Engineer: The target is a bacterial PAS domain-containing protein, possibly just one domain of it: MEYTRPGPGFPMPSAAPRSADENLAGTFYRRLLQWVSDFDQSLDEEHEVGVRCVTSGQTMAFHLSTISYCNPALLRFVGVTNAGEPVELIQHISQINLILVKLRRRDPGQPKSAVGSGSCW

The starting design is an 89-residue minibinder: MIRFYAFVNVQVRDGEVIGVGVEPPSDDAEKIEKIYERNKDKVNDFYEVVRAEIVKGEAESLDEAWDKAEKRAREMAEEERKLLEKAAQ

Folding the sequences together gives this model.
Amino acid sequence: MEYTRPGPGFPMPSAAPRSADENLAGTFYRRLLQWVSDFDQSLDEEHEVGVRCVTSGQTMAFHLSTISYCNPALLRFVGVTNAGEPVELIQHISQINLILVKLRRRDPGQPKSAVGSGSCW
Amino acid sequence: MIRFYAFVNVQVRDGEVIGVGVEPPSDDAEKIEKIYERNKDKVNDFYEVVRAEIVKGEAESLDEAWDKAEKRAREMAEEERKLLEKAAQ
Repeated sequence: MEYTRPGPGFPMPSAAPRSADENLAGTFYRRLLQWVSDFDQSLDEEHEVGVRCVTSGQTMAFHLSTISYCNPALLRFVGVTNAGEPVELIQHISQINLILVKLRRRDPGQPKSAVGSGSCW
Repeated sequence: MIRFYAFVNVQVRDGEVIGVGVEPPSDDAEKIEKIYERNKDKVNDFYEVVRAEIVKGEAESLDEAWDKAEKRAREMAEEERKLLEKAAQ
């Protein structure tokens, strides 16, 4: 998908103001990432942040790599299972239901990295 | 006014910028320096971090600090995108 310019014949201001409704997912993202960062900082060097999703009677845990968002209301949690399979969890901000968990690091020979933000849409 | 620091970075995959990273801003410079050192060269299954930086500034609120950090991160991403386009010529 190509990046599209703002509509033709309308010059874009250098900084458009954001309303709360237009950046609702971004606002939730900021709060969630703060909590994830705090949780990760409470862990020792042998452990890292994972996510357990509690849905439909099955649970899955994965090692969290990034959190991203798409305004107005979608969050995306990206990571890998312990076996290395990629996972993306997409949730609407009104339906967030996940548990931060302590998981043993997948790559103990590498420096521990923080959970970062992901791509924007 | 509060003094803040924030780790920001540009994320690349397959020769294209796919996003930016912004860690929560903090007034604790030592904390942010540790985050920078741990993550400035991050590579995972999804992206590689390029162009990592610690943003320093003052803000009246945490949200303003976030706004300033995100603005800088987007500027860095545009600069990297232009460099990648020139390198492909």

Where do they meet?

Analyst: On the target helix running through Y29, R30, L33, S37 and Q41, a strand patch around S65 and V78, and the loop from Q110 to S119. The binder's second strand lies along that loop, while its second helix presents W66 and three acidic residues to target R30. All structures and binding outcomes here are computed, not measured.

Engineer: The first step is Y47H. Binder Y47, in a loop, only grazes target S65, T66 and G116. In which direction does it push binding?

Analyst: Nowhere; predicted binding stays about level. Histidine just brushes target T66, so either ring probably contributes little. We keep the starting design.

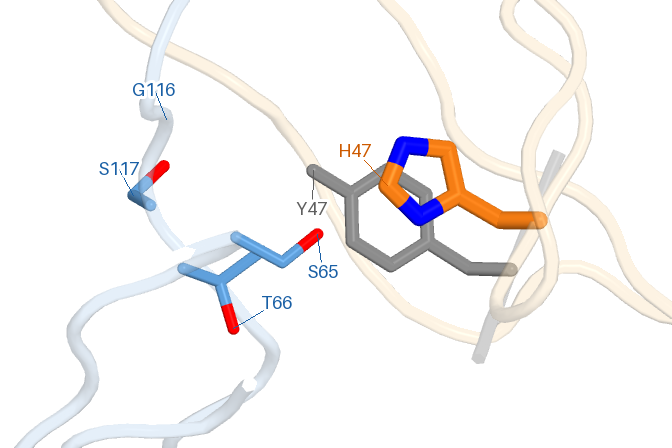
Y47H near target S65, T66 and G116, with the old side chain gray, the new one orange and target residues blue. In every panel, a dashed line is a polar contact in that particular model; the text follows the consensus of the predictions, so the two can differ.

Engineer: Binder V22 hydrogen-bonds through its backbone to target S117, and K31, in the first helix, rests against target Q41. What is the expected outcome of V22L+K31Y?

Analyst: Probably improved binding, making this the best design so far. L22 keeps the backbone bond, while Y31 lies against target Q41 and hydrogen-bonds to it and S37. A ring tipped with a hydroxyl plausibly suits this polar helix face, though the two mutations share the credit.

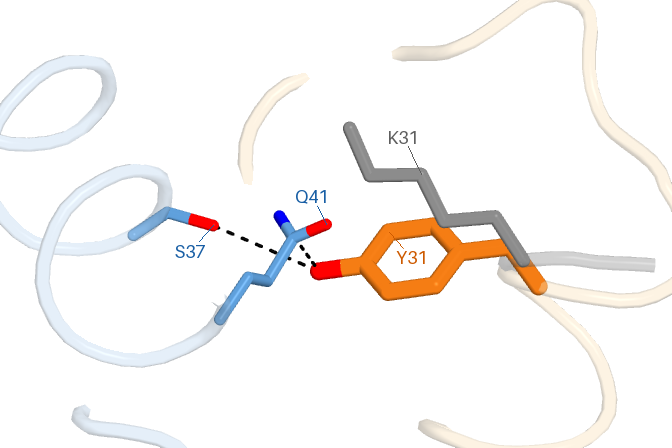
K31Y beside target S37 and Q41.

Engineer: Binder K42, in a loop, contacts target S113 and bonds to the backbone of A114. If the best design so far acquires K42R, where would binding move?

Analyst: Upward, most likely, so R42 is carried forward. It still contacts target S113 but now bonds to the backbone of P111 and K112. Arginine's several donors probably suit the loop's exposed carbonyls. Binder L22 and E23 also gain bonds to the backbone of target G116.

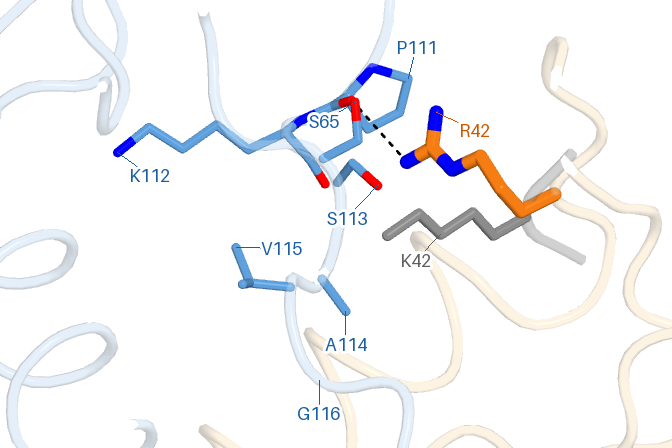
K42R beside the target loop from P111 to G116.

Engineer: Binder G19 skims target S119, D28 has no steady contact, and W66 lies on target Y29, R30 and L33. Does G19L+D28Y+W66F make the binder stick better?

Analyst: No, predicted binding is far worse. L19 meets target T66 and S117, and Y28 grazes P6, but F66 loses Y29. The pose shifts, breaking bonds to target G116 and K112. The smaller ring may cover too little of the helix, but no mutation is isolated.

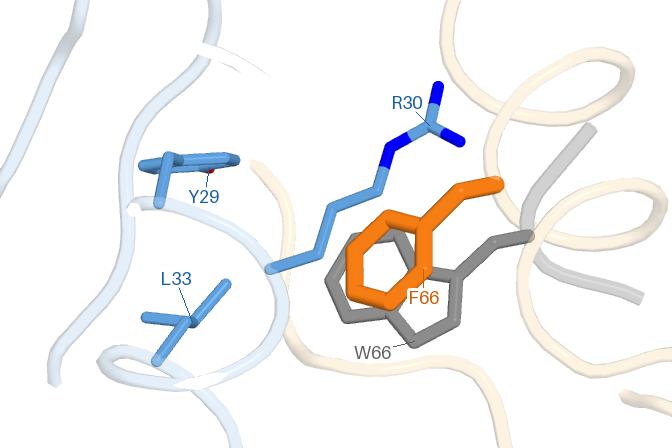
W66F beside target Y29, R30 and L33.

Engineer: Binder P24 sits in a loop against target L33, Q34 and S37. R42 holds the target loop, and W66 covers Y29, R30 and L33. Which way does P24T+R42N+W66D push binding?

Analyst: Sharply downward in the prediction, with no reliable placement of the binder. Losing proline's rigidity, arginine's reach and tryptophan's broad surface could each matter. The mutations are dropped.

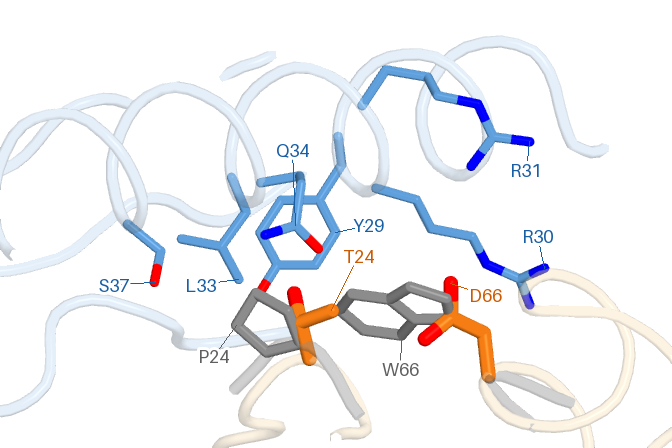
P24T and W66D overlaid on the earlier pose, near target Y29, R30, L33, Q34 and S37.

Engineer: Binder R3 has no lasting target contact, G19 skims target S119, and R74 brushes Y69 and C120. What should we expect from R3K+G19T+R74K?

Analyst: Probably improved binding, and all three join the best design so far. T19 rests on target S117 and bonds to the backbone of S117 and S119, while binder E70 gains a bond to target Y69. Neither lysine makes steady contact, so the threonine hydroxyl is the likeliest contributor, though it is not tested alone.

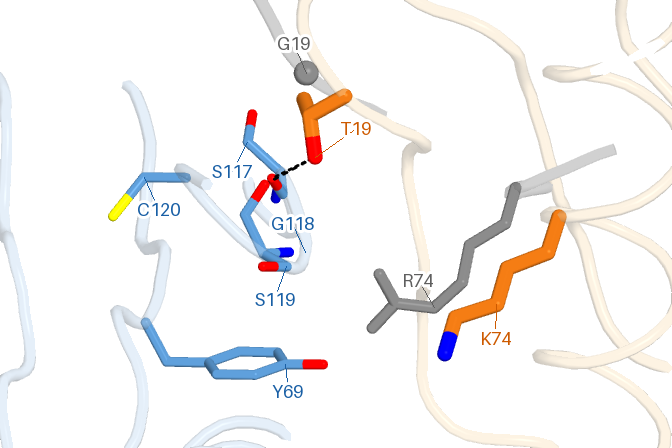
G19T and R74K near target Y69 and S117 to C120.

Engineer: Binder G21, in the second strand, lightly touches target G116 and S117. Supposing we add G21Q, where would binding go?

Analyst: Steeply downward, most likely. Glutamine bonds to the backbone of target A114 and leans on G116, but binder Q11 and T19 lose their bonds to target S117. Glycine probably leaves room for the loop to lie close, and the new contacts do not make up for disturbing it.

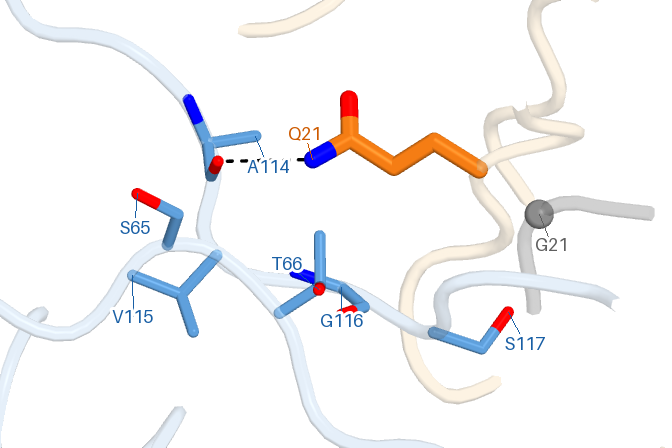
G21Q near target S65, T66 and A114 to S117.

Engineer: The backbone of binder L22 bonds to target Y29 and G116. Does L22W tighten binding?

Analyst: No, it is predicted to weaken it. Tryptophan settles against target Y29 and G118, but both backbone bonds disappear, and binder W66 loses Y29. The bulky ring seems to intrude on existing contacts.

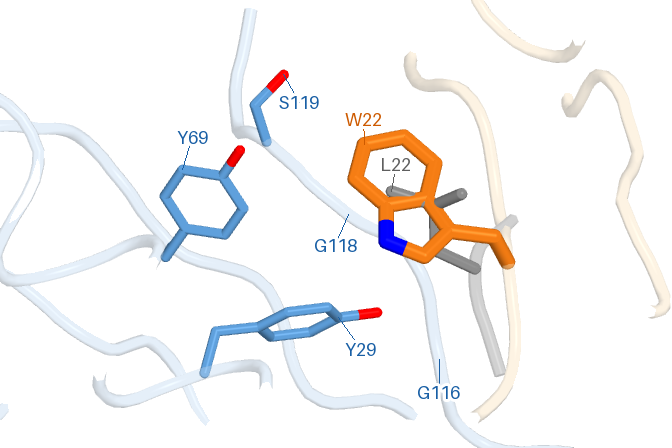
L22W near target Y29, G116 and G118.

Engineer: Binder F7, in the first strand, grazes target A114. E70 forms a salt bridge with target R30 and a hydrogen bond with Y69. In which direction does F7V+E70D push binding?

Analyst: Far downward, by prediction. V7 has no steady contact, D70 hardly reaches target R30, and the pose shifts, loosening the hold on S117. Aspartate keeps the charge but may be one carbon too short. Shrinking F7 could also disturb the binder's own packing.

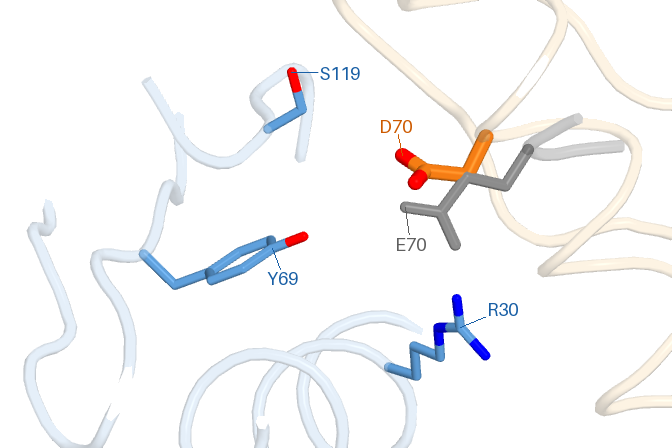
E70D near target R30, Y69 and S119.

Engineer: Binder P24 lies against target L33 and Q34, and the backbone of D63 bonds to target R30. What is the expected outcome of P24T+D63R?

Analyst: Probably much diminished binding, and no dependable pose emerges. R63 would put positive charge near target R30, while T24 may relax a loop that proline holds in shape. Either could be responsible.

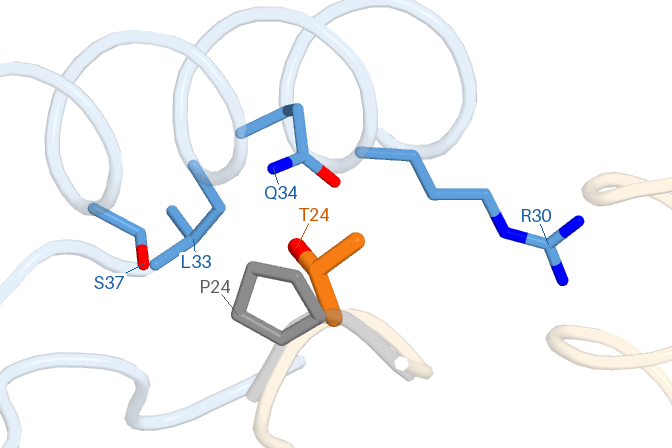
P24T overlaid on the earlier pose, near target R30, L33, Q34 and S37.

Engineer: Binder F7 grazes target A114, R42 bonds to P111 and K112, and W66 covers Y29, R30 and L33. With F7L+R42E+W66D, where would binding move?

Analyst: A long way down, most likely, with no trustworthy pose. Glutamate cannot donate hydrogen bonds to backbone carbonyls, and aspartate cannot replace a large aromatic face. Both are plausible causes, but neither is separated from F7L.

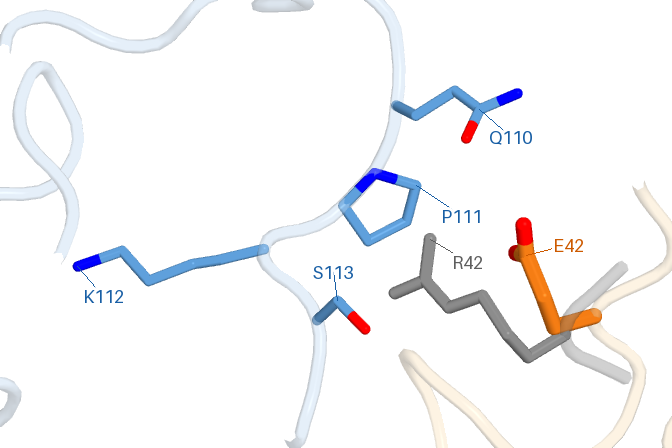
R42E overlaid on the earlier pose, beside target Q110 to S113.

Engineer: Binder D67, in the second helix, forms a salt bridge with target R30. Does D67Q help the binder stick?

Analyst: No, modelled binding gets worse. Neutral glutamine only brushes target R30, and binder D63 loses its bond to that arginine too. Polarity alone seems insufficient here without the negative charge.

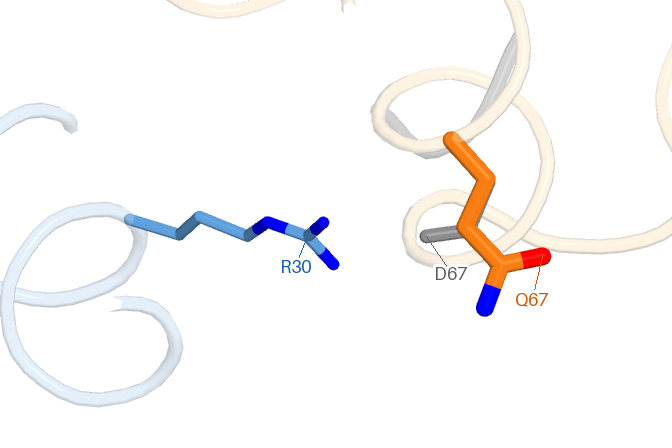
D67Q beside target R30.

Engineer: Binder E23, in a loop, rests on target A114 and bonds to the backbone of V115 and G116. R42 bonds to target P111 and K112 and contacts S113. Which way does E23Q+R42Y push binding?

Analyst: Strongly downward, the prediction says. Q23 loses the bond to target G116, Y42 keeps only the S113 contact, and binder T19 lets go of S117. Both mutations remove bonds to the loop's backbone, which probably loosens it further along.

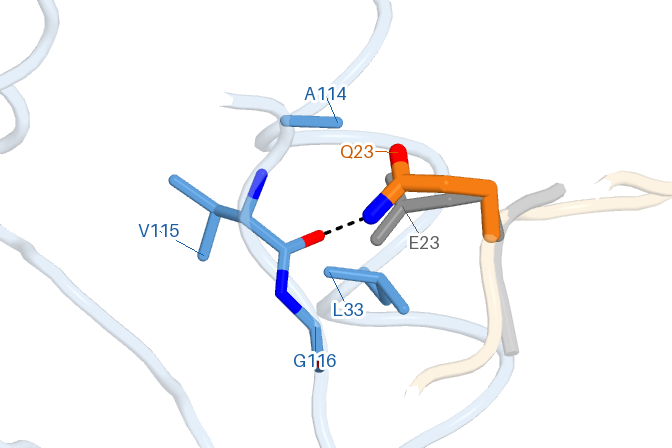
E23Q near target L33, A114, V115 and G116.

Engineer: Binder L22 bonds through its backbone to target Y29 and G116, and D67 pairs with R30. What is expected of L22F+D67Q?

Analyst: Probably greatly diminished binding. F22 keeps the bond to target G116 and touches G118 but loses Y29, and Q67 again gives up the salt bridge. The drop exceeds that for D67Q alone, suggesting that phenylalanine, like tryptophan, fits poorly at 22.

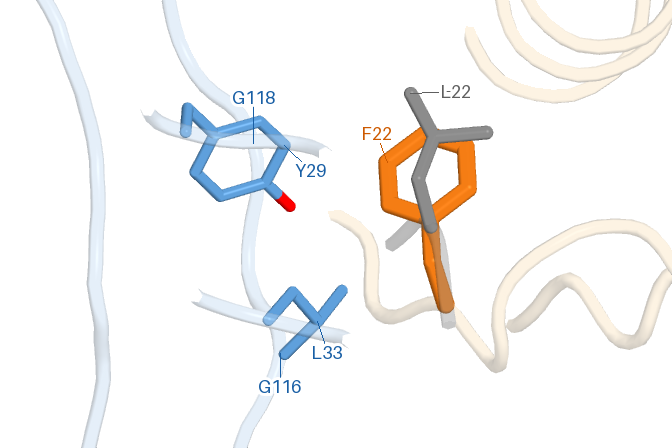
L22F near target Y29, L33, G116 and G118.

Engineer: Binder N39, in the first helix, contacts target S113 and A114 and bonds to the A114 backbone. W66 lies on target Y29, R30 and L33. If we make N39D+W66K, where would binding head?

Analyst: Far downward, most likely, and the binder finds no convincing placement. Aspartate lacks asparagine's hydrogen-bond donor, and lysine replaces the ring with a positive charge beside target R30. Their shares of the loss are unknown.

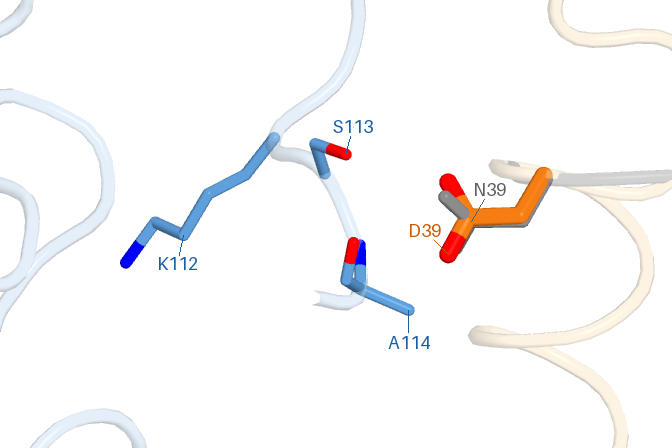
N39D overlaid on the earlier pose, beside target K112, S113 and A114.

Engineer: Binder L22 has those backbone bonds to target Y29 and G116. Does L22P strengthen binding?

Analyst: No, computed binding is far weaker. Proline only skims target Y29, L33 and S117, both bonds vanish, and binder Q11 and T19 lose theirs to S117. With no backbone NH and a constrained ring, it probably disrupts the strand's pairing with the loop.

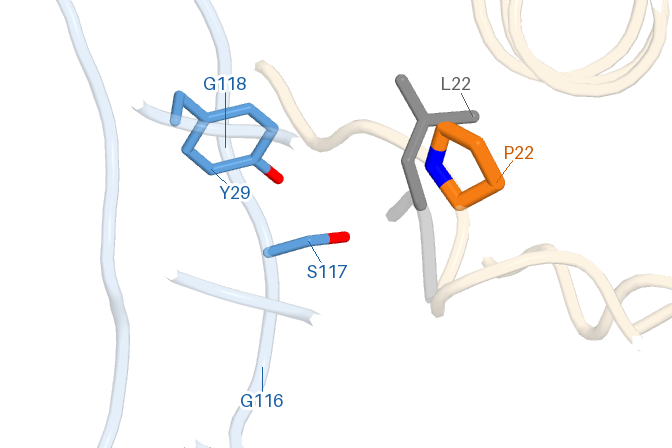
L22P near target Y29 and G116 to G118.

Engineer: Binder T19 rests on target S117 and bonds to the backbone of S117 and S119. In which direction does T19S push binding?

Analyst: Nowhere much; the prediction stays put, and T19 remains. Serine loses the packing but keeps both hydrogen bonds, suggesting that the hydroxyl matters more than the methyl.

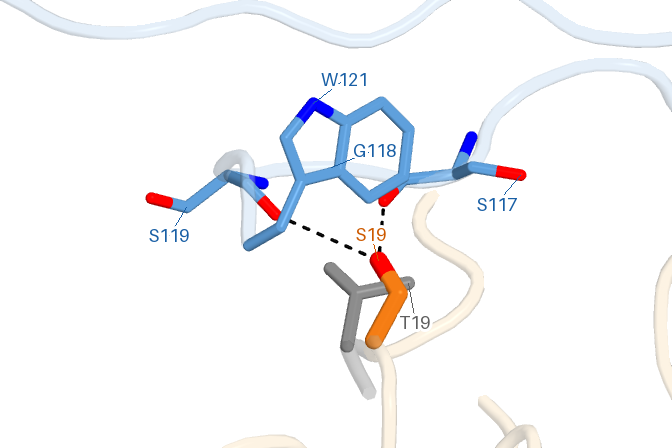
T19S near target S117, G118 and S119.

Engineer: Binder E23 touches target A114 and bonds to the backbone of V115 and G116. What is the expected outcome of E23M?

Analyst: Probably far poorer binding. Methionine still touches target A114 but makes neither bond, and binder Q11 and T19 lose their bonds to S117. The carboxylate likely anchors the loop by accepting hydrogen bonds from its backbone NH groups, which also fits the bond lost with glutamine.

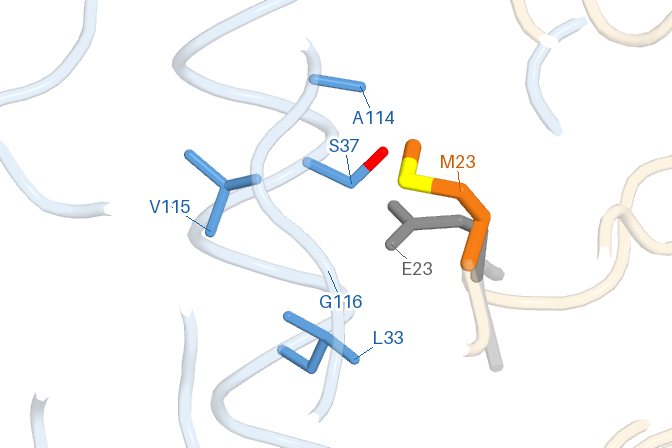
E23M near target L33, S37 and A114 to G116.

Engineer: Which design is best overall?

Analyst: The one carrying R3K+G19T+V22L+K31Y+K42R+R74K. It is predicted to bind far better than the start, with a confidently modelled interface: MIKFYAFVNVQVRDGEVITVGLEPPSDDAEYIEKIYERNKDRVNDFYEVVRAEIVKGEAESLDEAWDKAEKRAKEMAEEERKLLEKAAQ

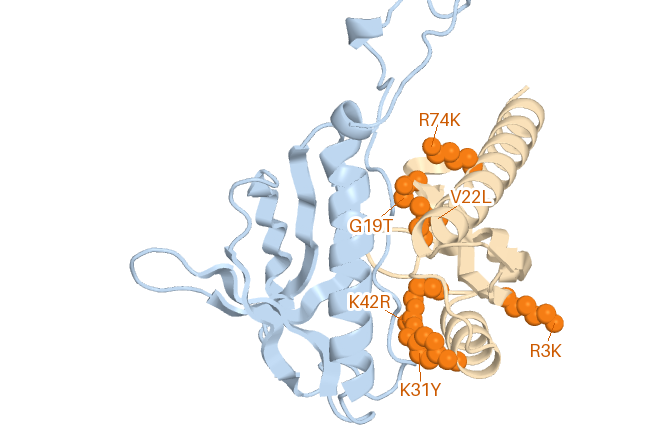
The final complex, with the target pale blue, the binder pale orange and side chains that differ from the start as orange spheres.

Engineer: What does this target want from a binder?

Analyst: The predictions favor hydrogen bonds along the target loop from P111 to S119. On the binder, that means threonine or serine at 19, glycine at 21, leucine at 22 with its backbone free to pair, glutamate at 23 and arginine at 42, supported by Q11 and N39.

Against the target helix, they favor acids at binder positions 67 and 70 that reach target R30, with W66, P24 and Y31 covering the neighboring surface. Of these, only D67 is tested alone.

They disfavor crowding position 21, aromatics or proline at 22, and giving up the carboxylate at 23 or 67. Positive charge near target R30 looks risky too, though it appears only in combined mutations.